A phenylalanine on a strand of the target, the GP-PDE domain-containing protein of Bacillus safensis, stood out in a largely hydrophobic site, where several side chains of a 64-residue minibinder gathered around its ring. Every structure and every effect on binding described here was predicted by computation, and none was measured.

Target sequence: MYIIAHRGSSSAAPENTIAAFDLAVQQGADYIELDVQLTMDQHVAVIHDDTVNRTTNGSGLVKSYTLDRLKKLDAGSWFDSQYANERIPTLQEILKRYAHRVGILIEIKHPKRQIGIEKAVVDIINRFAYSRHIMVQSFDANALQRVKAYAPSLRTAFIIKPSAFKLTKKKNSGVQLLCQLP

Starting binder: MDPRNFVRVRPGEDIAEAARRAQSSAFVPLEGSPFTYDELEAEARAKYPGLGPDVPVLFISDDD

Here is the predicted structure of the unmutated complex.
């Protein structure tokens, strides 16, 4: 069994920060999982929401920030004041720090809201020799197809919730699966 | 890789709690489901035929 630390050790440190990832590695996670968004100037930031409001002292869309402006935000005090020095990482910073130490799961969210995110992610991954320890996951199958087109050997995973399939009760001796997706 | 061997830490759960939960369950993301992983994978691949056979399907719990 492989333990995946969702956004790092996010129950004990601010999600998607170096503090949360350091703690996850220290606690023996097999993988750190992180979320990515494009900045205005096309850097790949490590943050879950498309806005900065919930997890920083700022407000507005990630895509409306340059990386330099994004790096000025406090990404830790929302969780606890001891983390006031935490900043939004870049994907490149995270891969440089962790790719030789732990497995890394990169989630691409809402690729239609982030045109070019797949190529930007692949280009960063290709800078590192440890790409076999890196996997790209998405709820969007077309995003994964684009990732595979850019990097055929890169490990990818399709993620889905079981609730995407409508279940029906048994009529005879078996459970019947009825696939009704929105 | 085998997607059945992955256990995602739940909200409010620490890594030690997730590790104990993983030792007690064969299908932690699908616990309590009437369907096997293979049945759900077949439905996902039928819905999304553009997925290559080398792309694993991970089922994330609705509680995650």
């Amino acid at each position: 069994m492989y333990i995946i630390a969702h956004r790092g050790s996010s129950s004990a440190a601010p999600e998607n920060t170096i503090a949360a990832f350091d703690l996850a590695v220290q606690q023996g996670a097999d993988y750190i999982e992180l979320d990515v968004q494009l900045t205005m100037d096309q850097h790949v930031a490590v943050i879950h929401d498309d806005t900065v409001n919930r997890t920083t002292n700022g407000s507005g869309l990630v895509k409306s920030y340059t990386l330099d402006r994004l790096k000025k935000l406090d990404a830790g005090s929302w969780f606890d004041s001891q983390y006031a020095n935490e900043r939004i990482p870049t994907l490149q910073e995270i891969l440089k720090r962790y790719a030789h130490r732990v497995g890394i799961l990169i989630e691409i969210k809402h690729p239609k809201r982030q045109i070019g995110i797949e190529k930007a992610v692949v280009d960063i991954i290709n800078r590192f020799a440890y790409s076999r320890h890196i996997m790209v996951q998405s709820f969007d199958a077309n995003a994964l197809q684009r990732v595979k087109a850019y990097a055929p050997s890169l490990r990818t995973a399709f993620i889905i919730k079981p609730s995407a399939f409508k279940l029906t009760k048994k009529k005879n001796s078996g459970v019947q699966l009825l696939c009704q997706l929105p | 890789m085998d997607p059945r061997n992955f256990v995602r830490v739940r909200p409010g759960e620490d890594i030690a709690e997730a590790a104990r939960r993983a030792q007690s369950s064969a299908f932690v993301p699908l616990e309590g489901s009437p369907f096997t992983y293979d049945e759900l994978e077949a439905e996902a691949r039928a819905k999304y035929p553009g997925l290559g056979p080398d792309v694993p399907v991970l089922f994330i719990s609705d509680d995650d």

That phenylalanine was Phe158. In the starting model, the binder's second strand paired with it and with target Ile160, while its first strand paired with target Tyr2 and Ile4. The binder's second helix lay against target Phe165. Each mutant was made from, and compared with, the best design so far, called the template.

## Mutant 1: V7Y

V7Y was expected to enhance affinity. Like the valine, binder Tyr7 packed against target Met1 and Ile3 and formed backbone hydrogen bonds with Tyr2 and Ile4. A larger ring may have covered this hydrophobic patch more fully, although the unchanged partners offered no clear explanation. This mutant became the template.

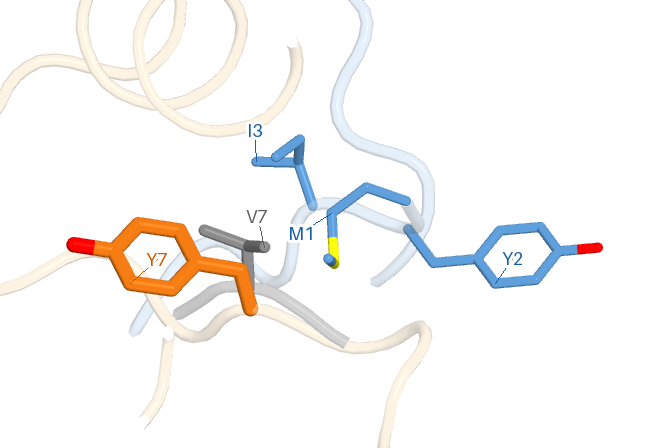
V7Y beside target Met1, Tyr2 and Ile3, with the old side chain in gray, the new one in orange and target residues in blue. Only one of the repeated predictions is pictured each time, with dashes for its possible hydrogen bonds; the text goes by what most predictions agree on, which may be fewer bonds.

## Mutant 2: A19F and P29M

Together, A19F and P29M were predicted to destabilize the complex. In the binder's first helix, Phe19 packed against target Ile3 and Gly28, where alanine had only grazed Ile3. Position 29 exchanged a marginal contact with target Met1 for one with Pro162. Binder Leu40 and Lys47 lost target Pro162 and Phe165, respectively, suggesting that the second helix had shifted. The template was retained.

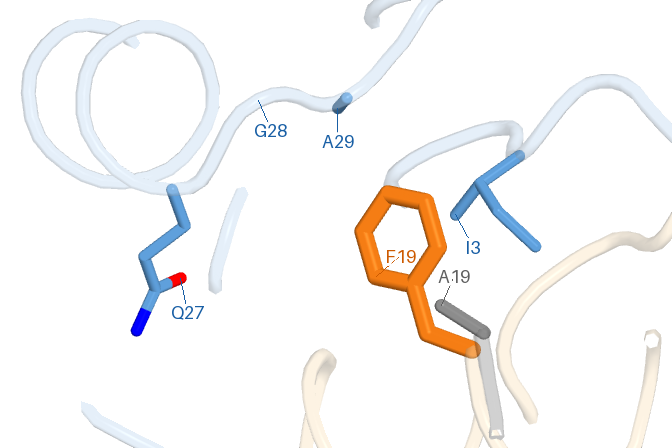
A19F with target Ile3, Gln27, Gly28 and Ala29.

## Mutant 3: E39N and D64E

The pair E39N and D64E was expected to reduce affinity sharply. In the template, binder Glu39 formed a salt bridge with target Lys169, and the terminal Asp64 brushed target His6 and Lys161. Neutral asparagine could not supply that charge pairing, but the mutant could not be placed reliably on the target, so the cause remained uncertain. Neither mutation was kept.

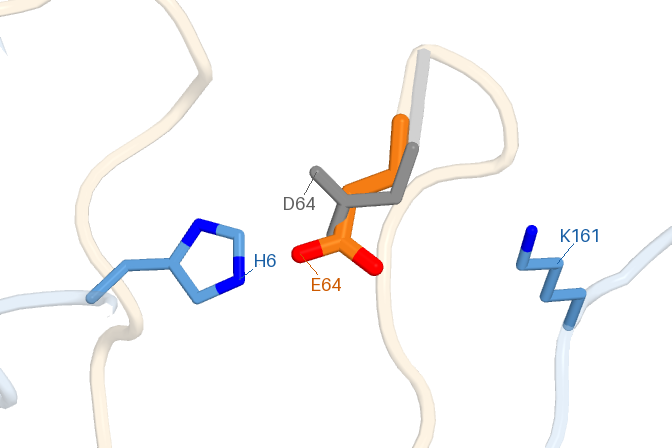
D64E with target His6 and Lys161.

## Mutant 4: I15H

I15H was predicted to destabilize the complex severely and was discarded. Binder Ile15, in the first helix, had packed against target Ala5, Ser9, Ala24 and Gln27, whereas the mutant gave no dependable binding geometry. A flat, polar imidazole probably fitted poorly into a space suited to a branched aliphatic side chain.

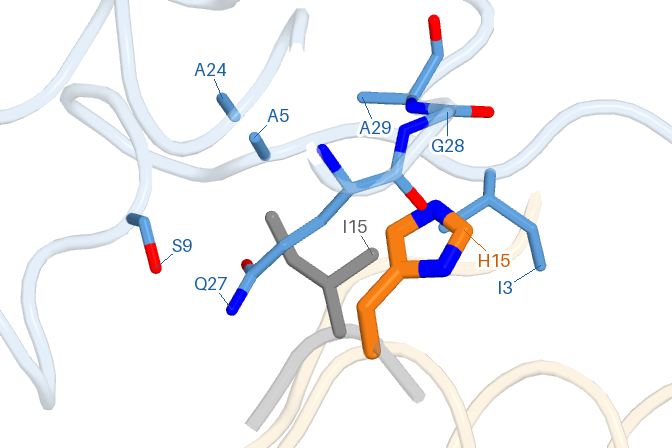
I15H among target Ile3, Ala5, Ser9, Ala24, Gln27, Gly28 and Ala29.

## Mutant 5: A44V and P56L

Affinity was expected to rise with A44V and P56L. In the second helix, binder Ala44 had touched only target Phe165, but valine also reached Phe158, Ile160 and Leu181. In the second strand, Leu56 kept the proline's contacts with target Ala157 and Phe158, adding packing on Met135 and a backbone hydrogen bond with Thr156. Unlike proline, leucine has an amide hydrogen to donate.

Fuller hydrophobic packing and longer strand pairing were both plausible causes. The gain came despite the loss of the salt bridge between binder Glu39 and target Lys169, and both mutations entered the template.

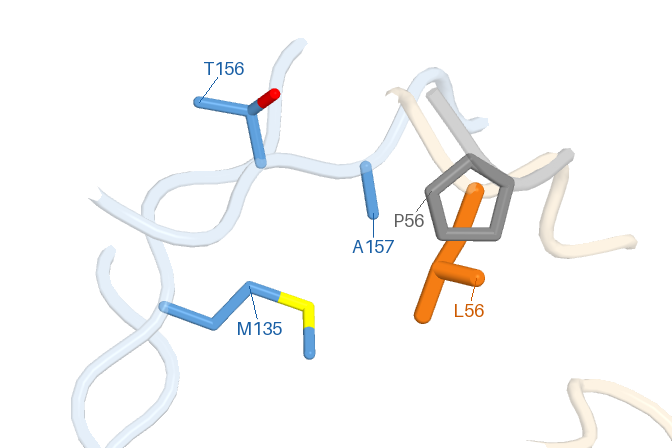
P56L with target Met135, Thr156 and Ala157.

## Mutant 6: N5D and D62Q

N5D with D62Q left predicted affinity essentially unchanged, and the template stood. Binder Asp5 preserved the asparagine's packing and backbone hydrogen bond with target Tyr2. Gln62 gave up the aspartate's hydrogen bonds to target Ser163 and rested against Lys161 instead, suggesting that these bonds near the binder's end were replaceable.

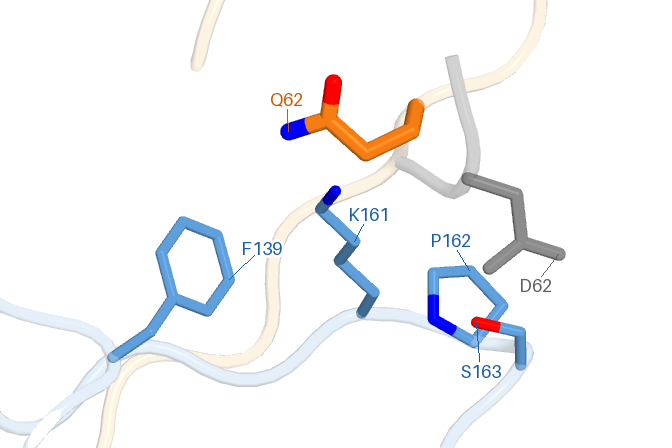
D62Q with target Phe139, Lys161, Pro162 and Ser163.

## Mutant 7: P34V and L56Y

Combining P34V with L56Y was predicted to destabilize the complex. Binder Pro34 had packed on target Leu167, but valine found no stable partner. Tyr56 retained the leucine's contacts and added target Arg155, while binder Lys47 lost target Leu181 and Pro182. Either a loosened loop or the bulkier strand residue might have been responsible, and both mutations were dropped.

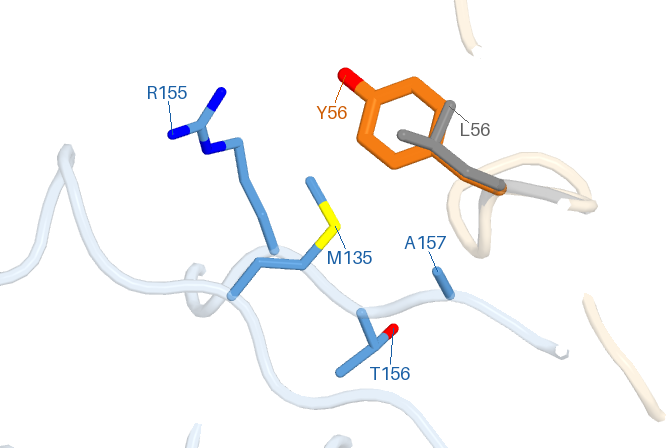
L56Y with target Met135, Arg155, Thr156 and Ala157.

## Mutant 8: R8Y

R8Y had no appreciable effect on predicted affinity. In the first strand, binder Arg8 had hydrogen-bonded to target His6 and formed a salt bridge with Glu107. Tyrosine instead packed against target Ile4, Leu105 and Gln137 and hydrogen-bonded to the last of these. The two arrangements appeared about equally favorable, so the template kept arginine.

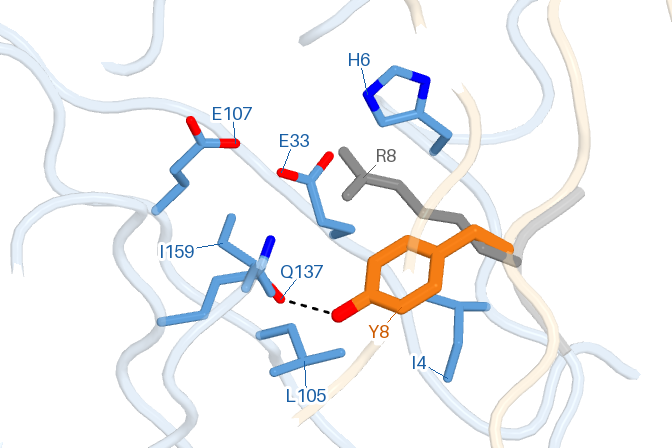
R8Y among target Ile4, His6, Glu33, Leu105, Glu107, Gln137 and Ile159.

## Mutant 9: V57P

A large reduction in affinity was expected from V57P. Both residues made only glancing contact with target Phe158 and Ile160, which did not explain the result. Valine's branched shape suits a strand, however, and replacing it may have distorted the segment that paired with the target. The template was unchanged.

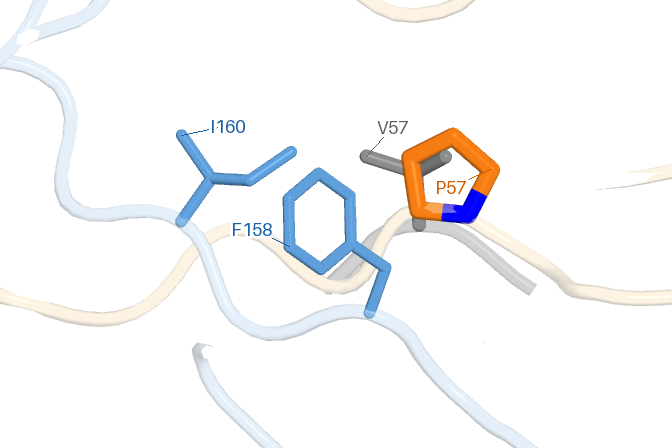
V57P beside target Phe158 and Ile160.

## Mutant 10: N5R and A19V

N5R and A19V were predicted to leave the complex about as stable as before, and were not adopted. Binder Arg5 held target Tyr2 just as asparagine and aspartate had, consistent with a backbone interaction indifferent to charge. Val19 kept the alanine's contact with target Ile3 and added Gly28, without evident benefit.

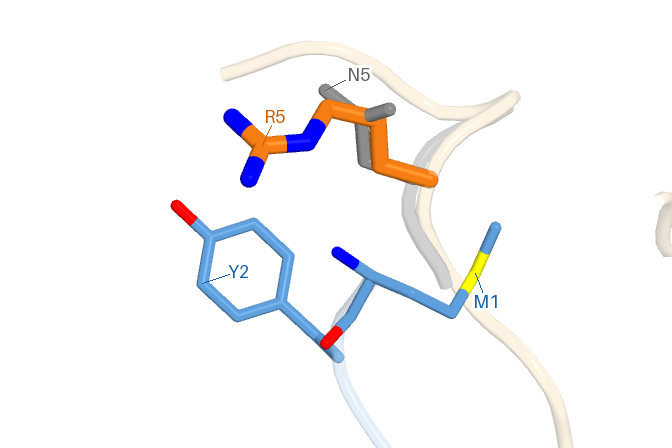
N5R beside target Met1 and Tyr2.

## Mutant 11: V55I

Expected affinity scarcely moved with V55I. In the loop before the second strand, binder Ile55 added target Leu144 and Lys148 to the valine's contacts with Thr156 and Ala157. Losses elsewhere, including the packing of binder Tyr48 on target Ala141, may have offset this gain. Valine remained in the template.

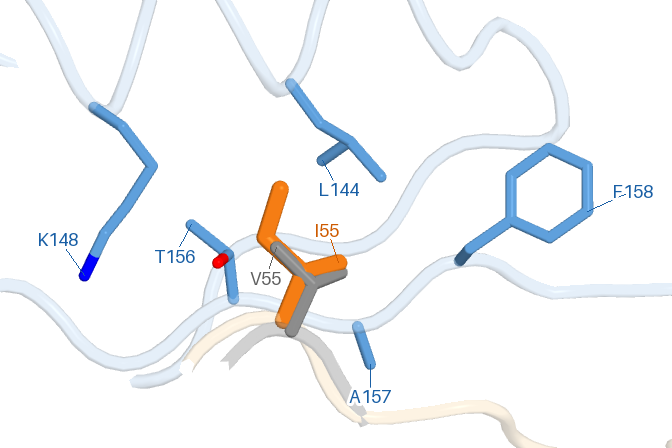
V55I with target Leu144, Lys148, Thr156, Ala157 and Phe158.

## Mutant 12: E13Y and Y48F

E13Y together with Y48F was expected to reduce affinity. Binder position 13 kept its backbone hydrogen bond to target Ser11. Phe48, just beyond the second helix, still packed on target Phe158 and Leu181 but no longer reached Ala141. The missing hydroxyl may have mattered, though its effect could not be separated from that of E13Y. Both mutations were set aside.

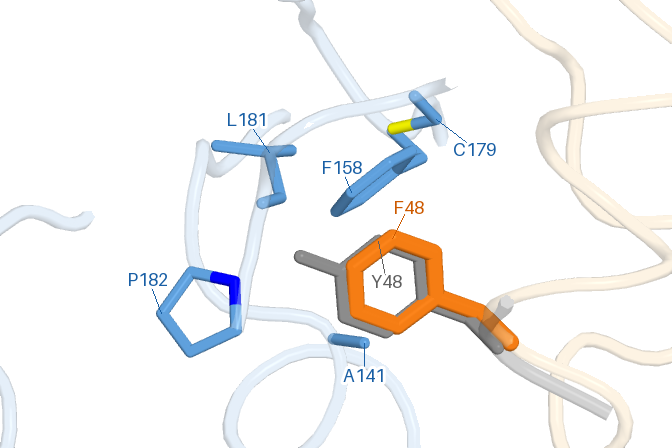
Y48F with target Ala141, Phe158, Cys179, Leu181 and Pro182.

## Mutant 13: R8Y and E43I

R8Y paired with E43I was predicted to stabilize the complex. Binder Tyr8 again traded target His6 and Glu107 for Ile4, Leu105 and Gln137. In the second helix, Ile43 kept the glutamate's packing on target Phe165 and Cys179 but lost Gln180 and Leu181, including a hydrogen bond to the latter's backbone.

Because R8Y alone had been neutral on the same template, the gain pointed to E43I, either by itself or in concert with Tyr8. Removing a charge from a hydrophobic surface probably outweighed the lost contacts. This mutant became the template.

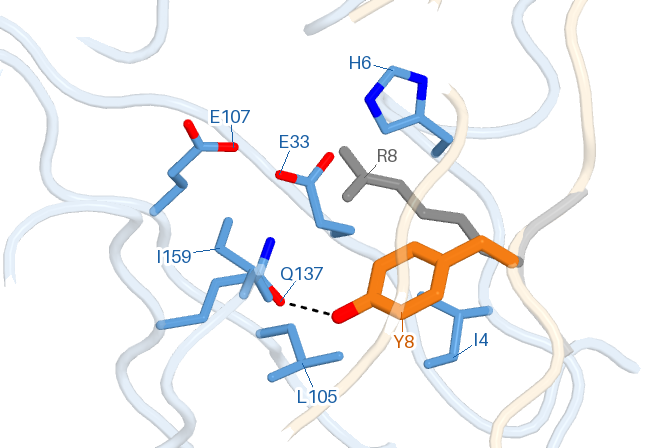
R8Y with target Ile4, His6, Glu33, Leu105, Glu107, Gln137 and Ile159.

## Mutant 14: Y8W and D62T

Little change in affinity was expected from Y8W and D62T, which were not retained. Binder Trp8 stayed on target Ile4 but exchanged Leu105 and Gln137 for His6 and Glu33. Thr62 lost the hydrogen bonds to target Ser163 and only skimmed His6. Both positions again appeared tolerant.

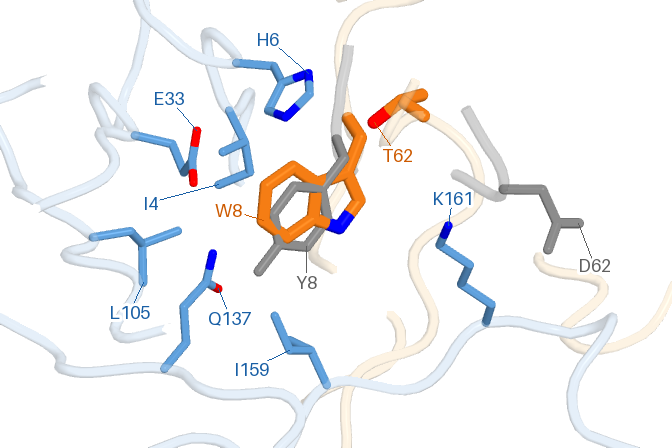
Y8W and D62T with target Ile4, His6, Glu33, Leu105, Gln137, Ile159 and Lys161.

## Mutant 15: V57F

V57F was predicted to destabilize the complex greatly and was rejected. Binder Phe57 packed more firmly than valine on target Phe158 and Ile160, yet binder Tyr8, Leu30 and Pro34 lost contacts with target Gln137, Leu167 and Leu177, respectively. Taken with V57P, this suggested that valine's compact, branched shape helped hold the binder in its bound conformation.

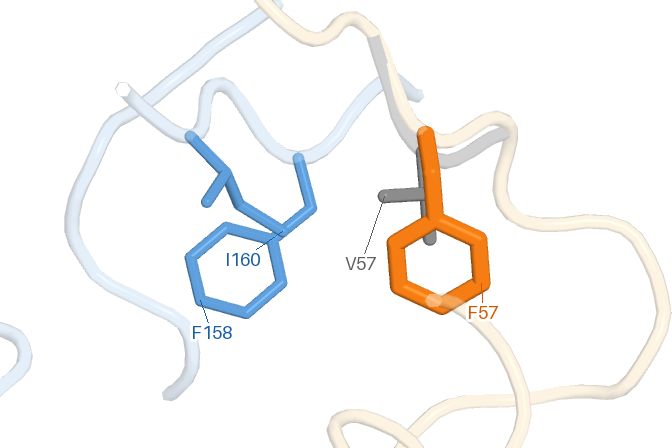
V57F beside target Phe158 and Ile160.

## What the predictions favored

The best design was mutant 13, carrying V7Y, R8Y, E43I, A44V and P56L. Its interface was modelled with confidence, and its predicted affinity far exceeded that of the starting binder.

Final binder: MDPRNFYYVRPGEDIAEAARRAQSSAFVPLEGSPFTYDELEAIVRAKYPGLGPDVLVLFISDDD

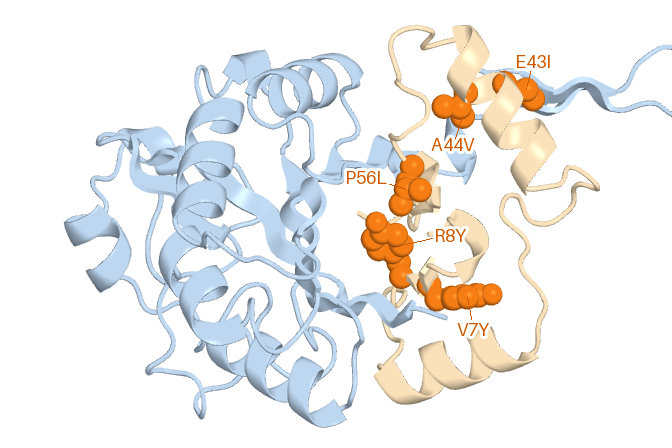
The final complex, with the target in pale blue, the binder in pale orange and side chains that differ from the start as orange spheres.

The predictions favored two stretches of backbone pairing, joining binder residues 5–9 to target Tyr2 and Ile4, and binder residues 56–60 to target Thr156, Phe158 and Ile160. Within them, the preferred side chains were tyrosine at 7, valine at 57 and, alongside Val44, leucine at 56. Branched aliphatic residues suited binder positions 43 and 44, against the target's hydrophobic surface around Phe158 and Phe165, and position 15, against target Ala24 and Gln27.

Binder positions 5, 8, 55 and 62 tolerated the alternatives tried. The clearest things to avoid were histidine at 15 and proline or phenylalanine at 57. The paired mutations argued more tentatively against a negative charge at 43 and against replacing Pro34 or Tyr48.